Fitting an antibody to Haemophilus ducreyi HD_1828

How does an antibody grip a surface that is oily in one place and charged just beside it? On the UPF0125 protein HD_1828, helical leucines lie near a loop that mixes hydrophobic, acidic and basic side chains. A binder must cover the nonpolar parts without stranding the polar ones.

Target: MVSESSQIVVEIIYAYPDQYFLKKISLDQPTTIQNVILQSGILAKYTEIDLRINKVGIFSRPAKLTDYVAHGDRIEIYRPLVADPKEIRRKRAAEQAQKA

Starting antibody Fv: VH: QVQLLESGAVLARPGTSVKISCKASGFSISDYDIHWVKQRPGQGLEWIGGNEKKLGKTMYDPKFQGRVTITADTSTSTVFMELSSLRSEDTAVYYCARTEHLSLAYWGQGTLVTVSS VL: DIQMTQSPSSLSASVGDRVTITCKASQDVLLLLSWYQQKPEKAPKSLIYYIINLHDGVPSRFSGSGSGTDYTLTISSLQPEDFATYYCLQSAESPYTFGGGTKVEIK

Here is the predicted structure of the unmutated complex.
Amino acid sequence: MVSESSQIVVEIIYAYPDQYFLKKISLDQPTTIQNVILQSGILAKYTEIDLRINKVGIFSRPAKLTDYVAHGDRIEIYRPLVADPKEIRRKRAAEQAQKA
Amino acid sequence: QVQLLESGAVLARPGTSVKISCKASGFSISDYDIHWVKQRPGQGLEWIGGNEKKLGKTMYDPKFQGRVTITADTSTSTVFMELSSLRSEDTAVYYCARTEHLSLAYWGQGTLVTVSS
Amino acid sequence: DIQMTQSPSSLSASVGDRVTITCKASQDVLLLLSWYQQKPEKAPKSLIYYIINLHDGVPSRFSGSGSGTDYTLTISSLQPEDFATYYCLQSAESPYTFGGGTKVEIK
């Protein structure tokens, strides 16, 4: 369709076992996965994310931080195999607070 | 509040070793990475090494390989850097720093090491 | 190793000037680019992490930008307390490497 034009809308998700972050982002120019991650504010919010370790993907398929996004993409940041003990304690505290 | 207090200045002879301490307060050193940075007089910053808990290892700049050892004592909340086989080019200020957002967010005051014969 | 080429090595500017400092990396640093300020005989102070994010307490006249291999620190209106040396750091690949520094001096 010719109207895919001037604005691209994507989602970014970061999932825990007990909760997740999901945000829609509108983009007015061609944008890479890494720039979507920067603009989302997710890295400032979740200090445990380390892009050397946390892999990324689109629709559950691996992707590179330098890949450009397309309209309707869902950018996924995956949790690493080895869990940070402080992160586990933080997640449990957040899970308990949300159940209240 | 987060603070890093380093040990006092050292005067050392070539060929000896120095062990610098970095005492942490306001956080647990078991939860955070501490890195070390060198600065020669009038020169720029140079990364030495640091613990990387998410990578499961301590990493070192190969330029210092075999001469630098980073250790920790959680009972005293202190991280140490030992530099062996000292040379005149090791004369520098040595900083410890705690990482946050994969950057060196909080810094110690620096420890001057002077190597002279 | 990732080489960080910082420019200029020094500059002279007046209060109120817009100052731009650049770092060029020999390869992509995966967003892991940070900026530091150091005044004489003081420890460095963290300014920016993840290319664009200001550390707490850093004035909004500081900003970061860039992508791929080219990164910029901008001071929109230079203040007297901003005369210092500035460094970039990549932490994407060991050994982590600083740029050579940019000394900002009063004109």

H: and L: mark the antibody's heavy and light chains, each numbered sequentially; residues without a prefix belong to the target. Structures are modelled, and every binding verdict is a prediction from the computed interface, not a measurement. Each mutant is built on and compared with the template, the best design so far.

What happens with H:E52I/H:L55I, in CDR-H2? Prediction: a large loss. In the template, H:Glu52 forms a salt bridge with Arg52 and H:Leu55 rests against Ile53. The mutant cannot be placed reliably on the target. Removing the charge is a likely cause, though this pair cannot separate the two mutations.

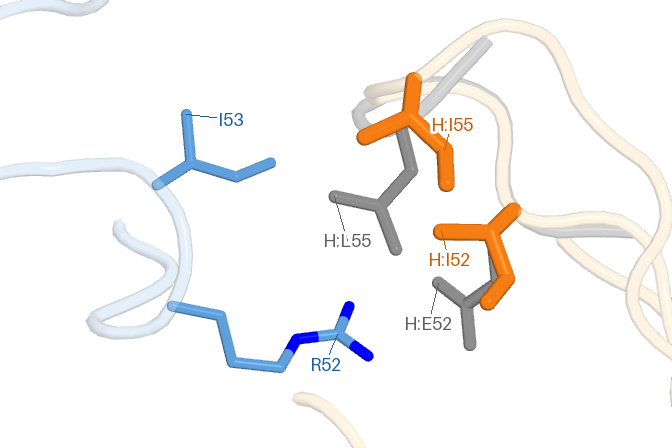
H:E52I/H:L55I is laid onto the template's pose near Arg52 and Ile53, with old side chains gray, new ones orange and target residues blue. These views use one predicted model apiece and draw its polar contacts as dashes; the text follows the consensus of the predictions, so the two can differ.

How does H:L55F/L:L31I fare? Prediction: a gain. H:Phe55 covers Arg52 as well as Ile53. In CDR-L1, L:Ile31 keeps leucine's contacts with Gln34, Leu38 and Leu51 and adds Ile37, Leu43 and Leu65. The pose shifts, costing H:His101 its hydrogen bond to the Leu43 backbone. Broader nonpolar coverage may outweigh that, but neither mutation can claim the credit alone. This mutant becomes the template.

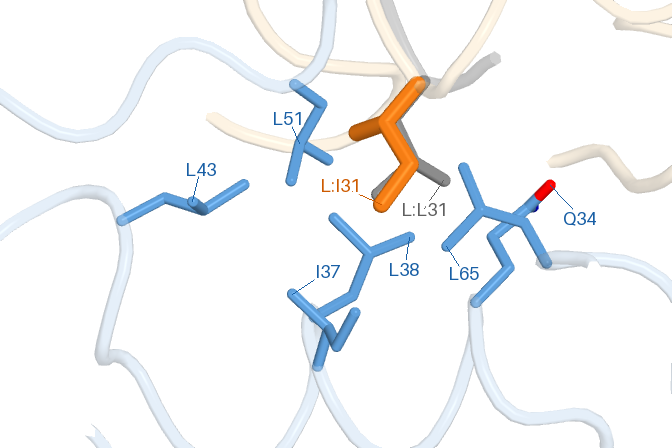
L:L31I is shown with Gln34, Ile37, Leu38, Leu43, Leu51 and Leu65.

What does the larger ring of H:F55W do? Prediction: a loss. Tryptophan holds Ile53 but gives up Arg52, and L:Ile31 slips away from Ile37, Leu38 and Leu43. The extra bulk may disturb how the whole antibody sits.

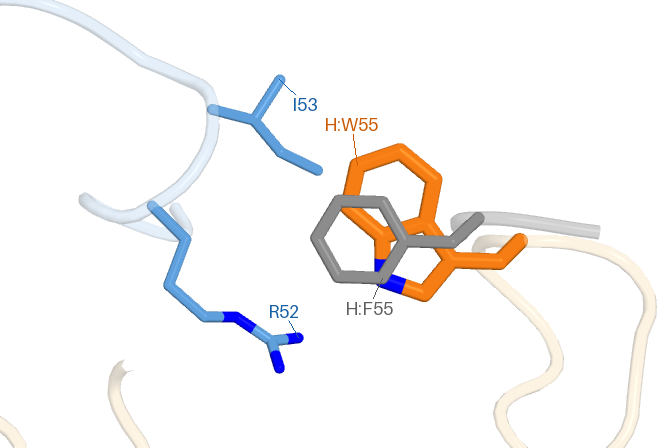
H:F55W is shown with Arg52 and Ile53.

Suppose the light chain becomes more polar, with L:L32Q/L:I51T? Prediction: a loss for the pair. L:Leu32 lay against Arg52, whereas glutamine only grazes that loop. L:Thr51 retains Leu38 but drops isoleucine's contact with Gln34. L:Tyr50 gains a hydrogen bond to the Ile49 backbone, apparently too little to repay the thinner packing.

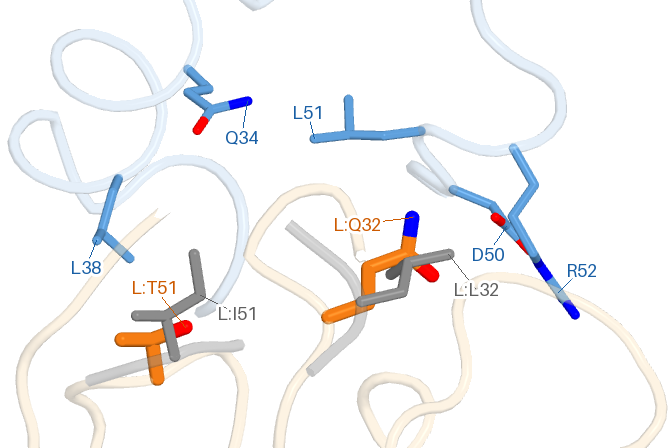
L:L32Q/L:I51T is shown with Gln34, Leu38, Asp50, Leu51 and Arg52.

What about L:I31Q? Prediction: the loss is large, and no dependable pose emerges. The isoleucine sat in a mostly hydrocarbon patch including Leu38, Leu43 and Leu51. An amide there would probably shed water without finding enough hydrogen-bond partners.

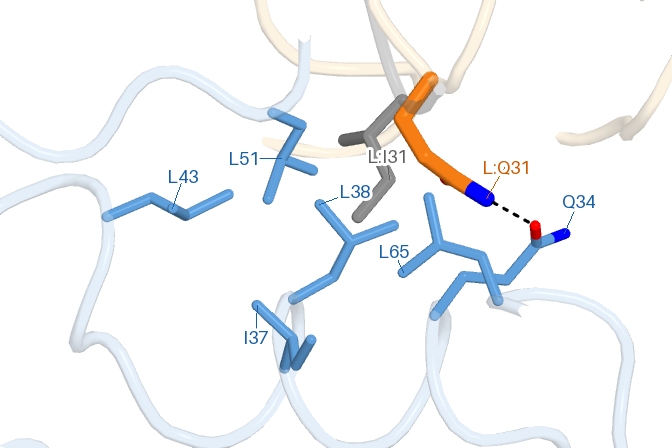
L:I31Q is shown with the patch around Leu38, Leu43 and Leu51.

Where does H:E52A lead? Prediction: to a large loss, again without a trustworthy pose. Alanine cannot pair with Arg52, and this time nothing else is mutated. The glutamate's salt bridge therefore looks like an anchor for the complex.

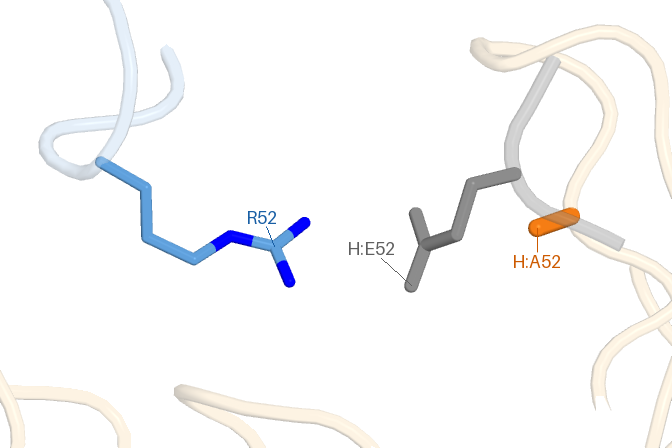
H:E52A is shown with Arg52.

What follows from trimming two side chains in H:S30G/L:I31V? Prediction: essentially no change. Neither serine nor glycine at H:30 touches the target steadily. L:Val31 keeps only Gln34, and L:Leu30 leaves Leu51, so the contacts do not explain the tie. Perhaps staying nonpolar matters more at L:31 than size does. The template stays.

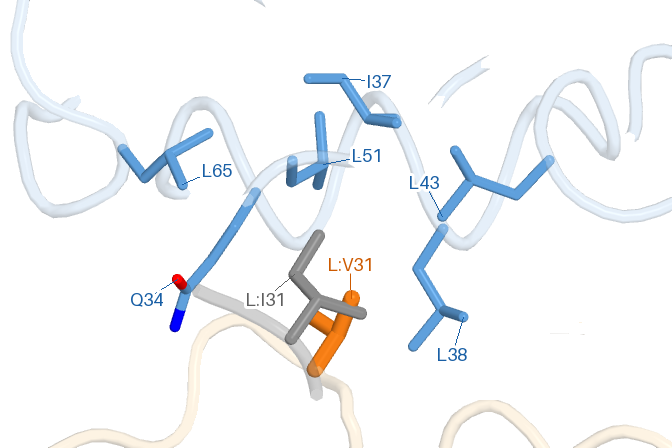
L:I31V is shown with Gln34, Ile37, Leu38, Leu43, Leu51 and Leu65.

How does the ring in H:F55H compare? Prediction: it brings a loss. Histidine merely brushes Arg52 and leaves Ile53, while H:Leu102 loses Asp50 and L:Ile31 loses Leu65. A smaller, more polar ring seems a poorer cover for this stretch of loop.

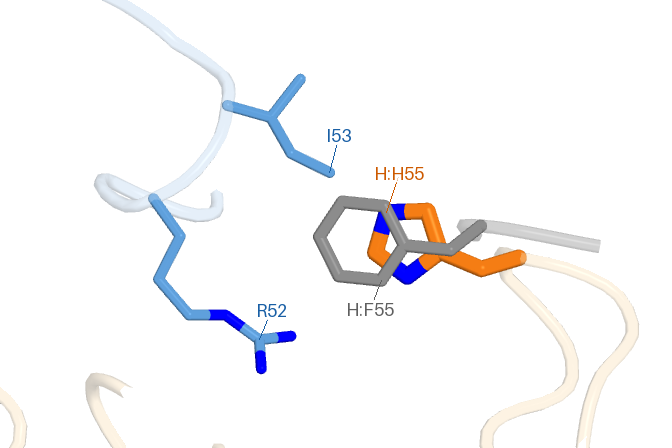
H:F55H is shown with Arg52 and Ile53.

What if we add a charge with L:L30R? Prediction: a loss. Leucine touched Leu51, Arg52 and Leu65; arginine keeps only Leu65. Lost packing and repulsion from Arg52 could both contribute, despite some new heavy-chain contacts.

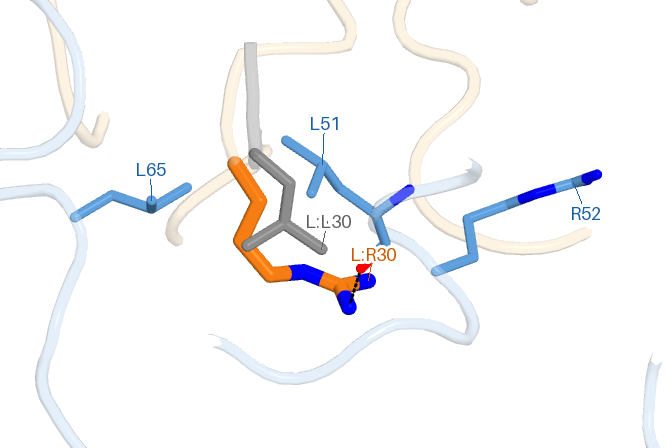
L:L30R is shown with Leu51, Arg52 and Leu65.

And arginine in CDR-H3, with H:H101R? Prediction: a gain, giving a new template. Histidine was only skimming Thr47; the longer arginine skims Leu43 and Ala44 too. Its positive charge may suit the backbone carbonyls at the end of this helix, but such faint contacts do not establish the reason.

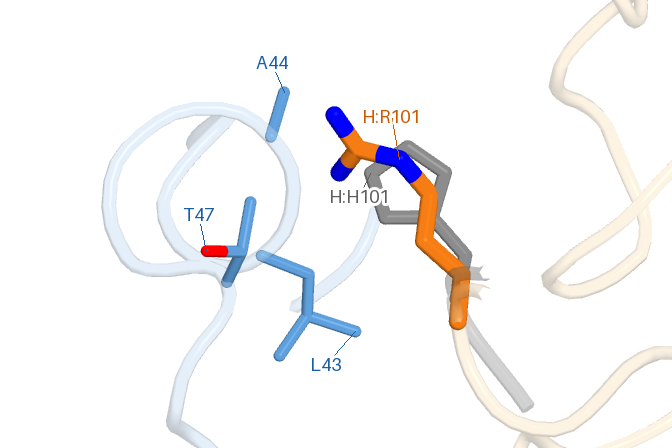
H:H101R is shown with Leu43, Ala44 and Thr47.

What comes of L:L32F? Prediction: a gain. Where leucine touched only Arg52, phenylalanine spans Leu51 and Arg52, plausibly because a flat ring suits both hydrocarbon and guanidinium. The pose shifts, and H:Arg101 now hydrogen-bonds to the Leu43 backbone and presses against Ala44. H:Lys54 gives up a salt bridge with Asp50, and L:Leu30 leaves Leu51 and Arg52. We carry this mutant forward as the template.

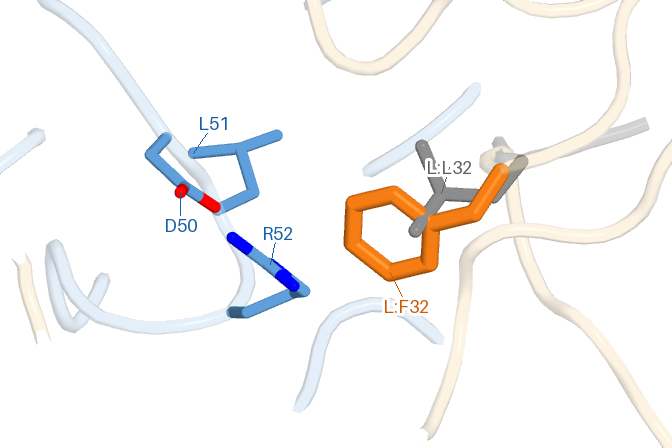
L:L32F is shown with Asp50, Leu51 and Arg52.

Does shortening an acid with H:E100D matter? Prediction: no appreciable change, so the template stands. Both side chains carry the same charge and scarcely reach Thr47, leaving little to gain or lose.

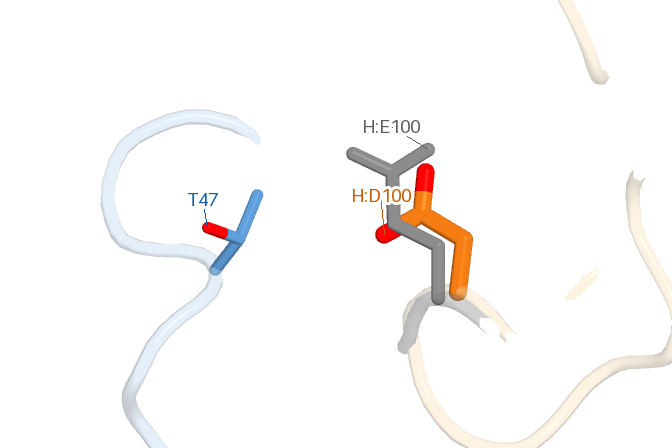
H:E100D is shown with Thr47.

What of exchanging two tyrosines for acids in L:Y49E/L:Y96E? Prediction: a large loss, with no convincing pose. L:Tyr49, in the framework, lightly touched Ala44, and L:Tyr96 hydrogen-bonded to Arg52. Glutamate could in principle pair with that arginine, but it is shorter than tyrosine and costly to bury. Either mutation, or both, could be responsible.

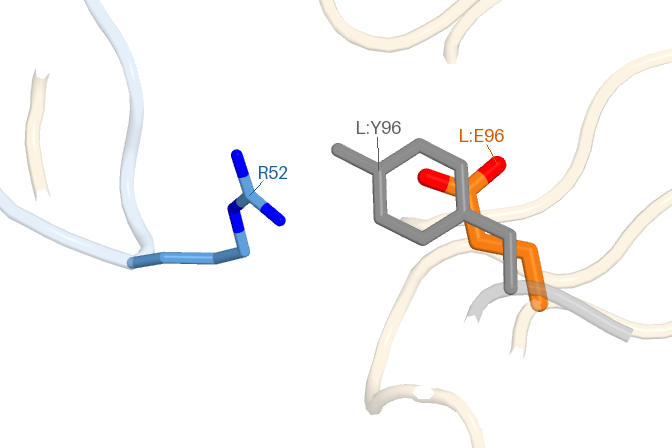
L:Y96E is shown with Arg52.

How does the interface respond to H:R101F? Prediction: with a large loss. Phenylalanine still lies against Ala44 and Thr47, but it cannot make arginine's hydrogen bonds to the backbone of Leu43 and Ala44. Packing alone appears insufficient here.

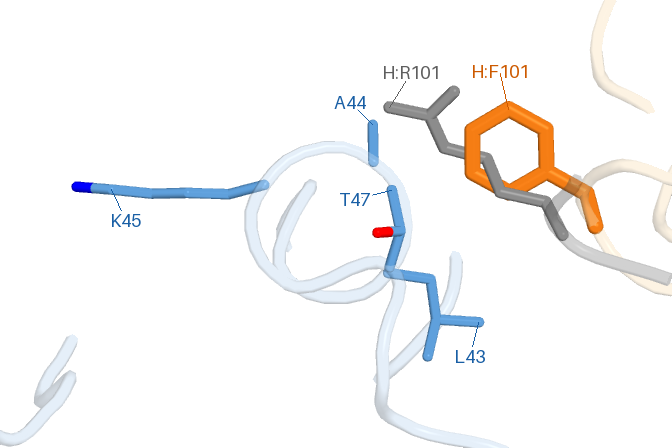
H:R101F is shown with Leu43, Ala44, Lys45 and Thr47.

What about H:F55W/H:R101Y? Prediction: a large loss. Tryptophan again keeps Ile53 and abandons Arg52. Tyrosine touches Ala44 and Thr47 but, despite its hydroxyl, makes neither backbone hydrogen bond. Both mutations may contribute, since H:F55W alone gave a predicted loss on an earlier template.

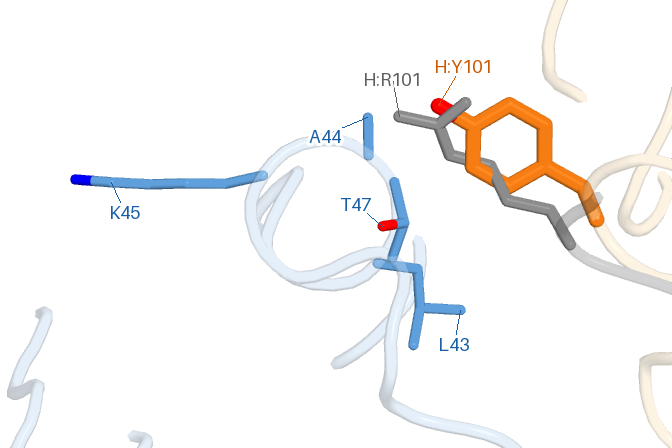
H:R101Y is shown with Leu43, Ala44, Lys45 and Thr47.

What does H:I34S do in CDR-H1? Prediction: the result is about level, and the template is kept. Neither residue makes lasting contact with the target, which probably explains the indifference, though it says little about the antibody's own stability.

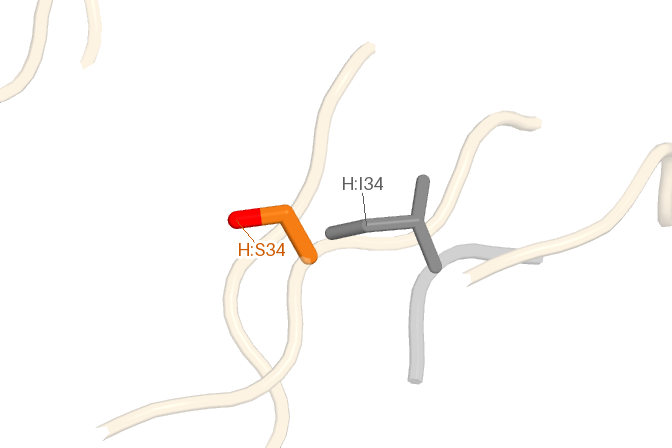
H:I34S is shown with no target residue close enough to draw.

The best design is thus the template carrying H:L55F/H:H101R/L:L31I/L:L32F. It shows a large predicted gain over the start, with moderate confidence in its modelled interface.

Final antibody Fv: VH: QVQLLESGAVLARPGTSVKISCKASGFSISDYDIHWVKQRPGQGLEWIGGNEKKFGKTMYDPKFQGRVTITADTSTSTVFMELSSLRSEDTAVYYCARTERLSLAYWGQGTLVTVSS VL: DIQMTQSPSSLSASVGDRVTITCKASQDVLIFLSWYQQKPEKAPKSLIYYIINLHDGVPSRFSGSGSGTDYTLTISSLQPEDFATYYCLQSAESPYTFGGGTKVEIK

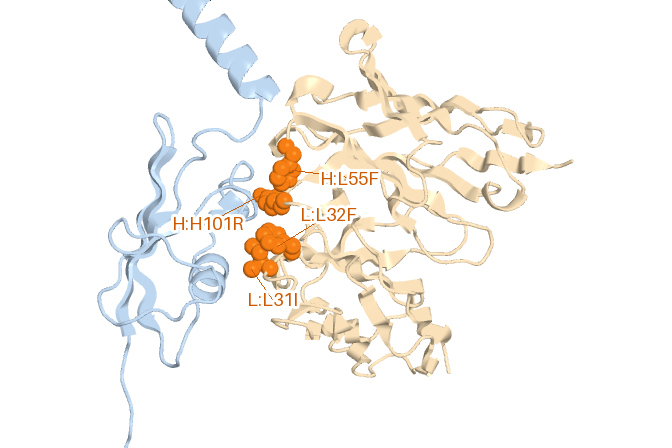
The final complex has the target in pale blue, the antibody in pale orange and the mutated side chains as orange spheres.

So what does this target want? The predictions favor surrounding Arg52, with glutamate at H:52 for the salt bridge and phenylalanines at H:55 and L:32, which also cover Ile53 and Leu51 respectively. They favor an aliphatic residue at L:31, facing Gln34, Leu38 and Leu51, and arginine at H:101, donating hydrogen bonds to the backbone of Leu43 and Ala44.

In the final model, L:Tyr96 also hydrogen-bonds to Arg52 and H:Lys54 to the Glu48 backbone, while H:Leu102, L:Tyr50 and L:Ile52 add packing, though none is tested alone. The predictions argue against removing the H:52 acid, or placing glutamine at L:31, arginine at L:30, tryptophan or histidine at H:55, or phenylalanine at H:101. They also disfavor the polar pair at L:32 and L:51 and the acidic pair at L:49 and L:96.